Scientist: The target is a PTS EIIA type-1 domain-containing protein from Oscillospiraceae.

Target sequence: MNEKSNQLLSPLSGTVVPLEQVSDPVFSTNILGRGFAIKPESGKLCSPAECIVESISDTKHAYVLKTKQGLEMLIHVGLETVYLKGKPFNCAVKSGDKVKAGDLICEIDLDMIKEAGADTIVPITFPKIPGDSKIEINYGKVKTGDEVMYIEEKKKLPDFKILKKLGIK

Starting nanobody, numbered sequentially: EVQLVESGGGLVQPGGSLRLSCVGSGRTLYIIAWGWYRQAPGQEPEFLARIDFLDRTKYADSVKGRFTISRDLAKSTVYLQMDYLKPEDTAVYYCNAETVLEPRPAWGQGTQVTVSS

Predicted starting complex, target first:
Amino acid sequence: MNEKSNQLLSPLSGTVVPLEQVSDPVFSTNILGRGFAIKPESGKLCSPAECIVESISDTKHAYVLKTKQGLEMLIHVGLETVYLKGKPFNCAVKSGDKVKAGDLICEIDLDMIKEAGADTIVPITFPKIPGDSKIEINYGKVKTGDEVMYIEEKKKLPDFKILKKLGIK
Amino acid sequence: EVQLVESGGGLVQPGGSLRLSCVGSGRTLYIIAWGWYRQAPGQEPEFLARIDFLDRTKYADSVKGRFTISRDLAKSTVYLQMDYLKPEDTAVYYCNAETVLEPRPAWGQGTQVTVSS
Repeated sequence: MNEKSNQLLSPLSGTVVPLEQVSDPVFSTNILGRGFAIKPESGKLCSPAECIVESISDTKHAYVLKTKQGLEMLIHVGLETVYLKGKPFNCAVKSGDKVKAGDLICEIDLDMIKEAGADTIVPITFPKIPGDSKIEINYGKVKTGDEVMYIEEKKKLPDFKILKKLGIK
Repeated sequence: EVQLVESGGGLVQPGGSLRLSCVGSGRTLYIIAWGWYRQAPGQEPEFLARIDFLDRTKYADSVKGRFTISRDLAKSTVYLQMDYLKPEDTAVYYCNAETVLEPRPAWGQGTQVTVSS
């Protein structure tokens, strides 16, 4: 039961930091959208909201989730972890699955990632949130299930392709 | 998933020019780099050019100065401008797209370029 459709819960226990602190510029430059990253203390990745699992990478390191309200997010477990060929990840879901807030998505072997010399940090980005939408992020220590992000309810602005079709420039 | 479709190939005389296009569809917001490759019959694929999300470009020595990669993000399209074409440039040309979601790039079906008198 979700009383606030724009509230996201922390999918991990750890420390929430700004995306700008992520060493990989794919995340730190916001090309994949605004968001935050978590330095995980625990390997239990849980869903931040009631979602449909839209996509899971073949190596189980990246997840695209979409809430009932249409909010799309990318959860990317670690940096350079695609090269571990799925070994650290025990995925509990399949594409198309419907999950509730707090449901297990993946068990992550954090030690295996660290032993391989890879960063365990987990960027969480939102490529389709309009740039003028206000978001609030609770930085610092969190436990799985704590409130971590709030997006103000706003009428969704058309993307630039739609605006061009309508002649609005 | 990302799907790619190349176009713009054809027959051209030595010294001529062609512009190839590669249009992406699907989850194109997750693309972090685009590339062009070519393959002649019985040969290994050859890297030609790459452009990443910061517009940094890389070219193979064999085409540097003659080929130019560019992109139009609004159209989810990458281009290869090929100038000063030689018979050795005859091949099937492929684009690819690297995504954050998959370890292997998505590939197009290819477009034939034939440079002949």

Colleague: All structures and outcomes here come from computation, not measurement.

Scientist: Take R27D, L29A and E102G. In the binder's CDR1, Arg27 salt-bridges target Glu54 and Leu29 rests on target Pro127 and Lys128. In CDR3, Glu102 hydrogen-bonds to target Asp58's backbone. What happens?

Colleague: Predicted binding is improved, making this the incumbent. Asp27 has no stable contact and Ala29 and Gly102 only graze the target, but binder Leu101 gains target Ser57 and Ala62. Removing Glu102's negative charge beside Asp58 may help, though no mutation is isolated.

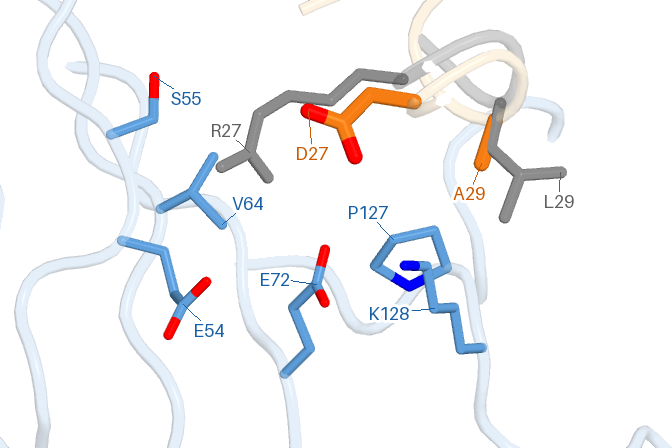
L29A and R27D near target Glu54, Pro127 and Lys128, with old side chains gray, new ones orange and target residues blue. Only one of the repeated predictions is pictured each time, with dashes for its possible hydrogen bonds; the discussion ignores those that don't recur across predictions.

Scientist: What about P103L and P105L in CDR3? Pro103 lies against target Val82, while Pro105 has no lasting contact.

Colleague: The calculation disfavors this candidate. Leu103 stays on Val82, Leu105 finds no partner, and binder Leu101 loses target Ser57. Prolines restrict the backbone, so replacing both may loosen the loop.

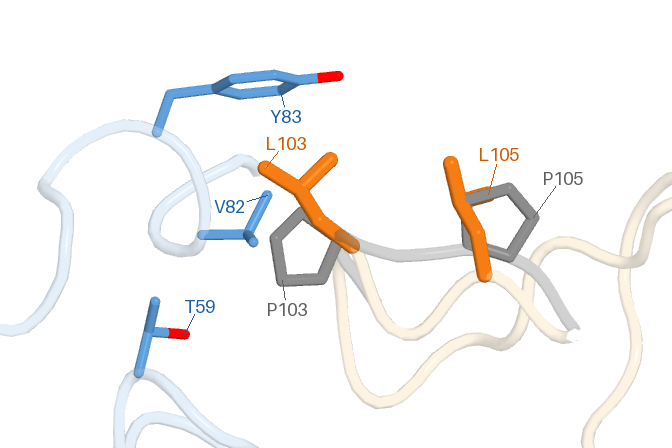
P103L and P105L with target Thr59, Val82 and Tyr83.

Scientist: And Y30E, F53Y and P103Q? Tyr30 packs against target Val64, Leu74 and Pro127 and hydrogen-bonds to Glu72. Phe53, in CDR2, covers target Pro25, Val26 and Ile31, and Pro103 meets Val82.

Colleague: That is a far poorer predicted binder, with no reliable placement. All the mutations add polarity at greasy contacts, and glutamate would bring like charge toward Glu72. Any could contribute.

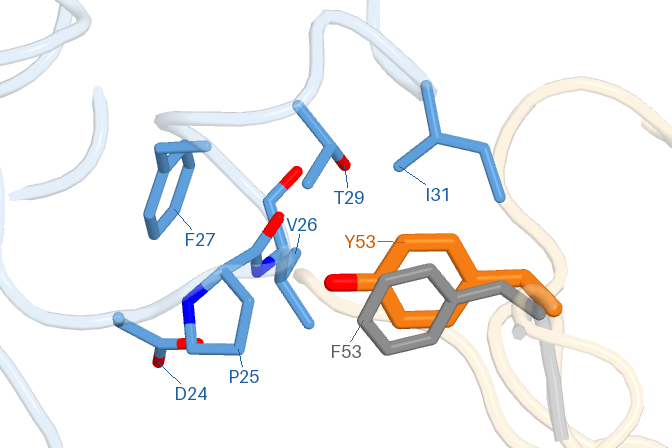
F53Y overlaid on the earlier pose, near target Pro25, Val26 and Ile31.

Scientist: Suppose we make T28F and R104Y. Thr28 has no regular partner, and Arg104 brushes target Asp58.

Colleague: Predicted binding is essentially unchanged, so the incumbent stays. Phe28 makes no steady contact and Tyr104 only skims Asp58, so neither ring seems to find a surface to cover.

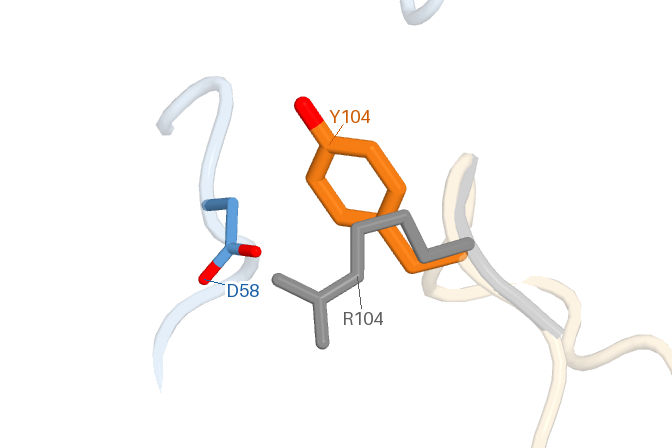
R104Y beside target Asp58.

Scientist: How do Y30A and L101F fare? Tyr30 holds its hydrophobic patch and Glu72 bond, and Leu101 contacts target Ser57, Ala62 and Val64.

Colleague: They are strongly disfavored by the calculation, and the binder's position becomes uncertain. Alanine cannot replace the ring or its hydroxyl, while phenylalanine may crowd position 101.

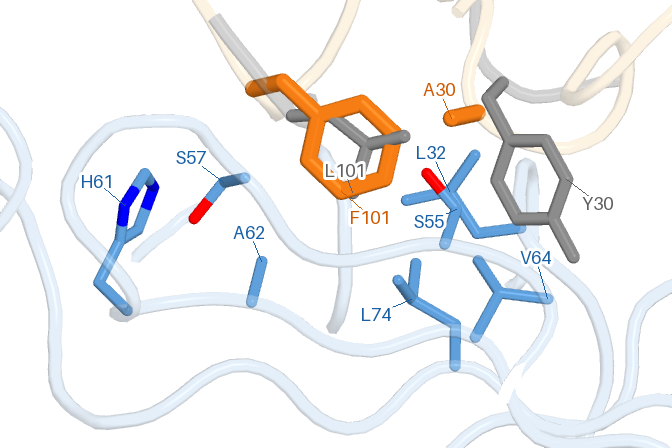
L101F and Y30A near target Ser57, Ala62, Val64 and Leu74.

Scientist: Consider Y30V with G102Y. Tyr30 has those same partners, and Gly102 grazes target Val82.

Colleague: Predicted binding is sharply reduced, without a dependable model of the complex. Valine is hydrophobic but short, and its side chain cannot hydrogen-bond to Glu72. Losing glycine's flexibility could also matter.

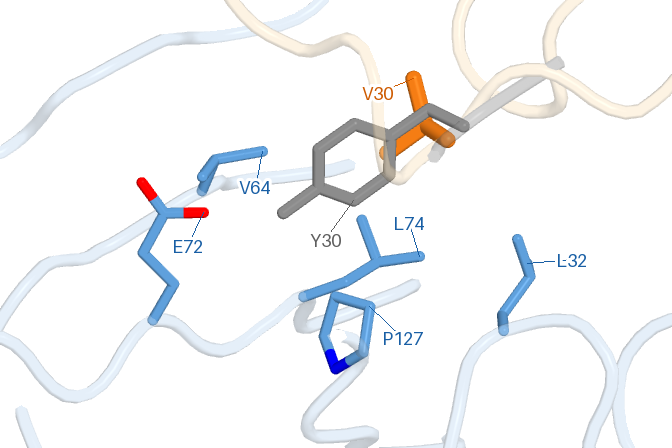
Y30V near target Val64, Glu72, Leu74 and Pro127.

Scientist: What of L101A with P103L? Leu101 sits on target Ser57, Ala62 and Val64, and Pro103 on Val82.

Colleague: This candidate is a better predicted binder and becomes the incumbent. Ala101 touches target His61, while Leu103 lies along target Ser55, Ile56 and Ser57. Binder Asp27 also salt-bridges target Lys128, despite nearing acidic Glu72. Leu103 stays on Val82 when paired with Leu101, so shrinking residue 101 plausibly makes room for it here.

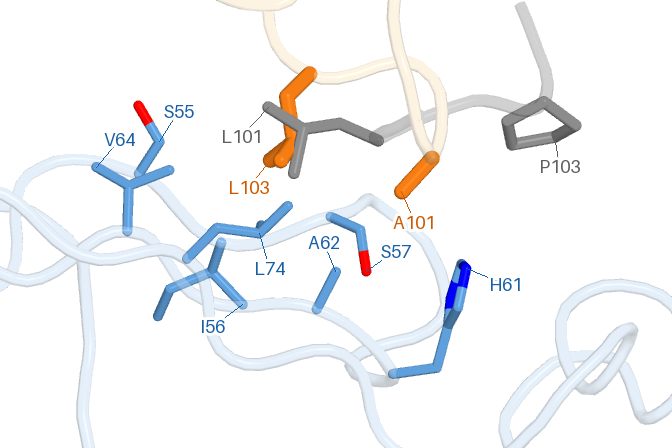
L101A and P103L with target Ser55, Ile56, Ser57 and His61.

Scientist: From there, what do A101P and L103Q do? Ala101 meets target His61, and Leu103 covers Ser55 through Ser57.

Colleague: The calculation heavily disfavors them and gives no trustworthy pose. Proline may distort the loop, and glutamine's polar amide may suit that packing site poorly.

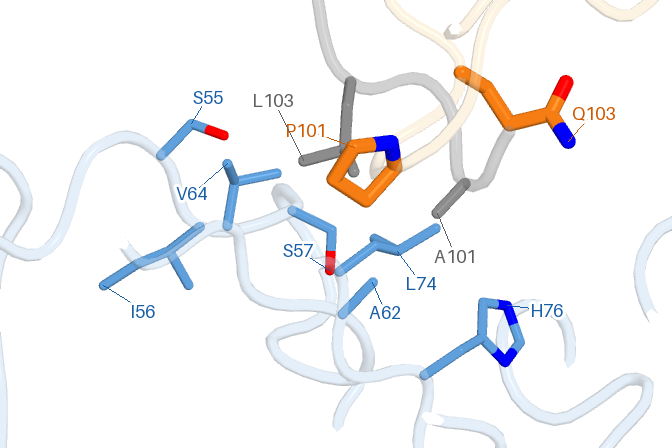
A101P and L103Q near target Ser55, Ile56, Ser57 and His76.

Scientist: How about I32T and F53G? Ile32, in CDR1, lightly touches target Val26 and Leu32, and Phe53 packs against Pro25, Val26 and Ile31.

Colleague: Predicted binding is greatly reduced, and the binder shifts. Thr32 rests on target Leu32, Gly53 scarcely reaches Ile31, and binder Leu103 leaves Ser55 through Ser57. Losing the ring probably removes a hydrophobic anchor, though I32T may share the blame.

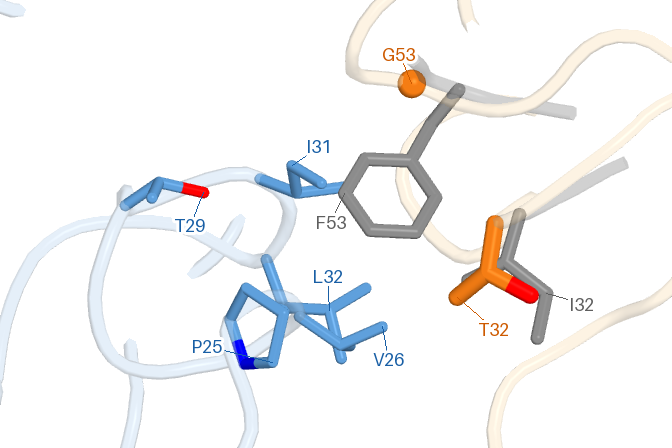
F53G and I32T near target Pro25, Val26, Ile31 and Leu32.

Scientist: Take D27S, I32Q and L103M. Asp27 pairs with target Lys128, Ile32 skims target Val26 and Leu32, and Leu103 lies on Ser55 through Ser57.

Colleague: The result is a much poorer predicted binder that cannot be placed with confidence. Serine gives up the charge pairing, glutamine brings polarity to a greasy spot, and methionine is floppier than leucine. Their effects cannot be separated.

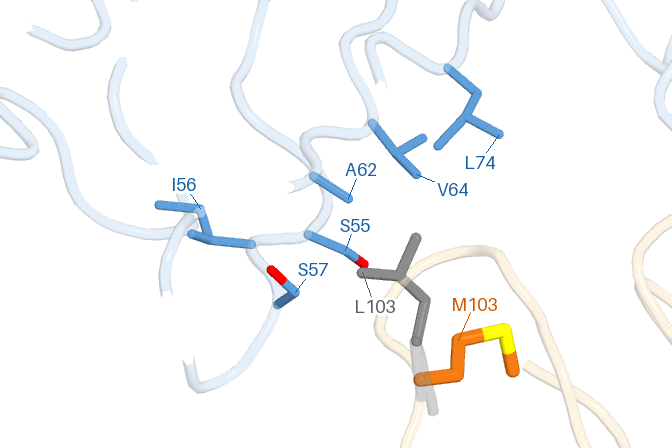
L103M overlaid on the earlier pose, near target Ser55, Ile56 and Ser57.

Scientist: And Y30N with A101T? Tyr30 contacts target Val64 and Pro127 and bonds to Glu72, while Ala101 touches His61.

Colleague: This candidate is strongly disfavored by the calculation, with no convincing pose. Asparagine can donate a hydrogen bond but lacks tyrosine's reach and broad face. Every Tyr30 replacement so far fares badly, suggesting it matters, although each comes with other mutations.

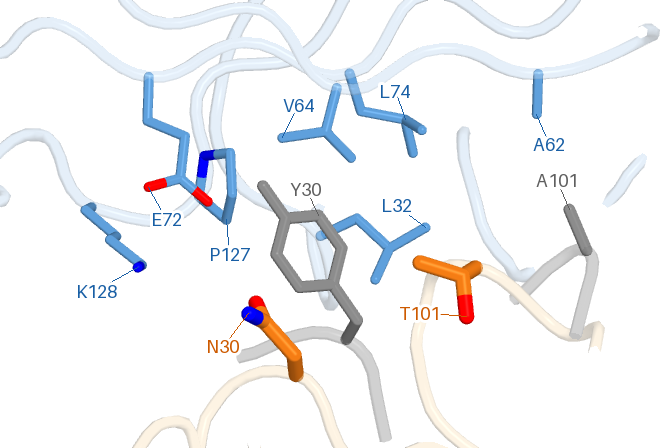
Y30N and A101T overlaid on the earlier pose, near target Ala62, Val64, Glu72 and Pro127.

Scientist: What follows from A101L, L103R and R104Y? Ala101 is on target His61, Leu103 is on Ser55 through Ser57, and Arg104 just reaches Ser55.

Colleague: Predicted binding is reduced. Leu101 takes target Val64, Arg103 moves to Val82, and Tyr104 merely brushes Asp58. CDR3 appears to revert to its earlier arrangement.

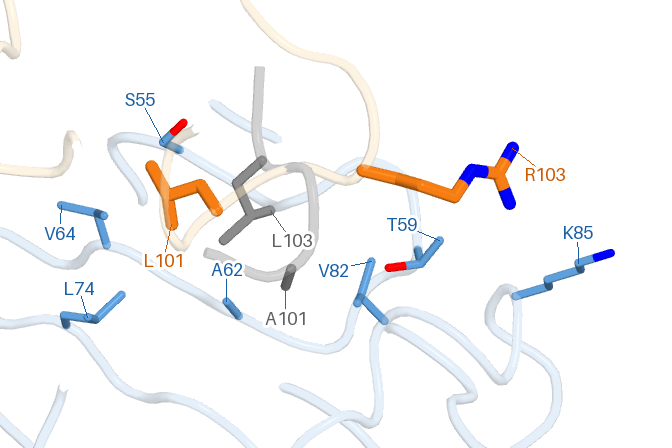
L103R and A101L with target Ala62, Val64 and Val82, the old binder overlaid on the new pose.

Scientist: What about T28F and R104Y on the present incumbent? Thr28 still lacks a partner, and Arg104 grazes target Ser55.

Colleague: Here the calculation favors them, giving a new incumbent. Tyr104 packs against target Ser55 and Val64, while Phe28 remains without a stable contact. The same pair is neutral before L101A and P103L, so the rearranged loop probably brings tyrosine within reach of this surface. A contribution from Phe28 cannot be excluded.

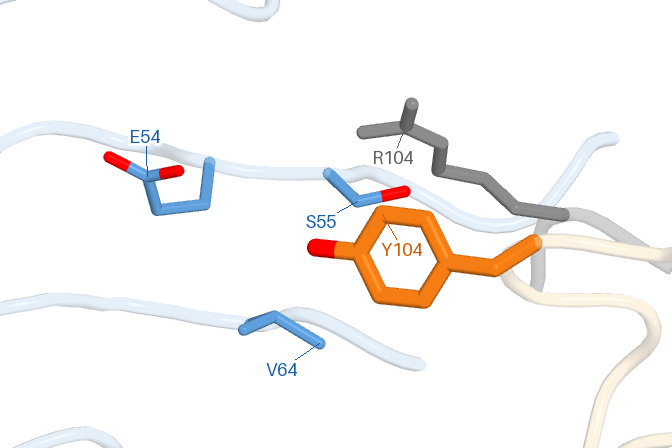
R104Y beside target Glu54, Ser55 and Val64.

Scientist: Consider I32T, A101P and Y104S. Ile32 rests on target Val26, Ala101 on His61, and Tyr104 on Ser55 and Val64.

Colleague: That makes a far poorer predicted binder. Pro101 gains a backbone hydrogen bond to His61 and touches target Val82, but Thr32 only skims the target, Ser104 loses contact, and binder Leu103 leaves target Ser55 and Ile56. The lost packing apparently outweighs the gains.

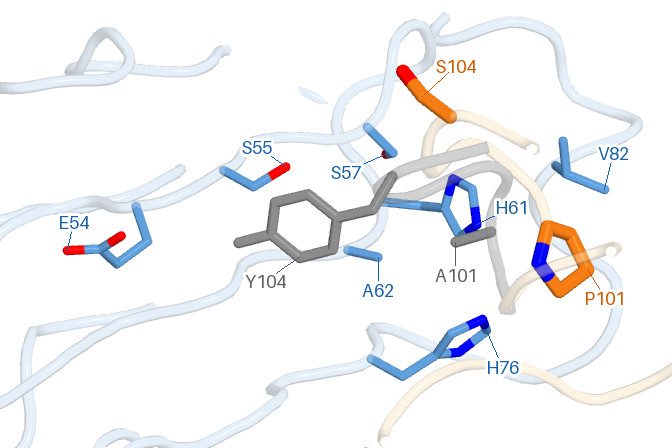
A101P and Y104S near target Ser55, His61 and Val82.

Scientist: And restoring the starting leucines with A29L and A101L? Ala29 touches target Pro127, and Ala101 touches His61.

Colleague: Predicted binding is reduced by a wide margin. Leu29 reaches target Pro127 and Lys128, and Leu101 regains Ser57, Ala62 and Val64, but binder Leu103 loses Ser55 through Ser57. This fits the idea that leucines at 101 and 103 compete for space, though A29L could also contribute.

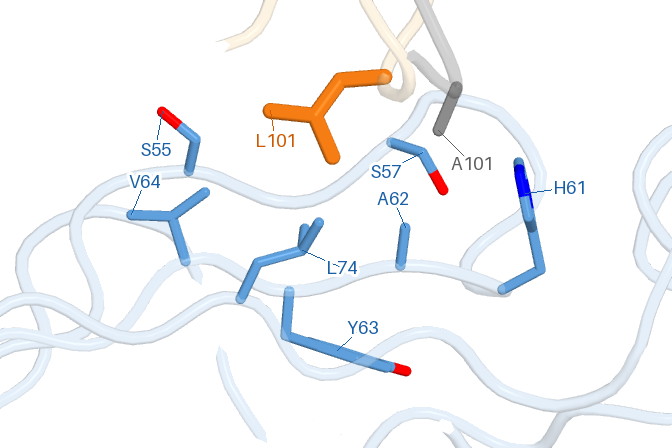
A101L near target Ser57, His61, Ala62 and Val64.

Scientist: Which design comes out best overall?

Colleague: The incumbent carrying R27D, T28F, L29A, L101A, E102G, P103L and R104Y. It is a far better predicted binder than the start, with a confidently modelled interface.

Final sequence: EVQLVESGGGLVQPGGSLRLSCVGSGDFAYIIAWGWYRQAPGQEPEFLARIDFLDRTKYADSVKGRFTISRDLAKSTVYLQMDYLKPEDTAVYYCNAETVAGLYPAWGQGTQVTVSS

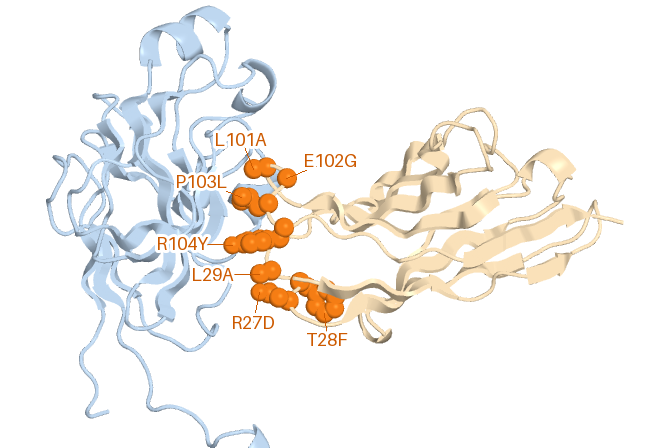
The whole final complex, with the target pale blue, the binder pale orange and side chains that differ from the start as orange spheres.

Scientist: So what does this target want from a binder?

Colleague: The predictions favor broad hydrophobic packing with a few well-placed polar groups. Binder Tyr30 covers target Val64, Leu74 and Pro127 while bonding to Glu72. Binder Phe53, supported by Ile32 and Leu54, covers the patch around target Pro25, Val26 and Ile31. At the edge, binder Ala29 meets target Pro127 and Asp27 pairs with Lys128.

In CDR3, they favor a small alanine at 101 beside target His61, leucine at 103 on Ser55 through Ser57 and Val64, and, in that arrangement, tyrosine at 104 on Ser55 and Val64. They argue against losing the rings at 30 and 53, making 32 or 103 polar, and putting bulk or proline at 101. Since the mutations come in groups, these preferences are inferences about combinations.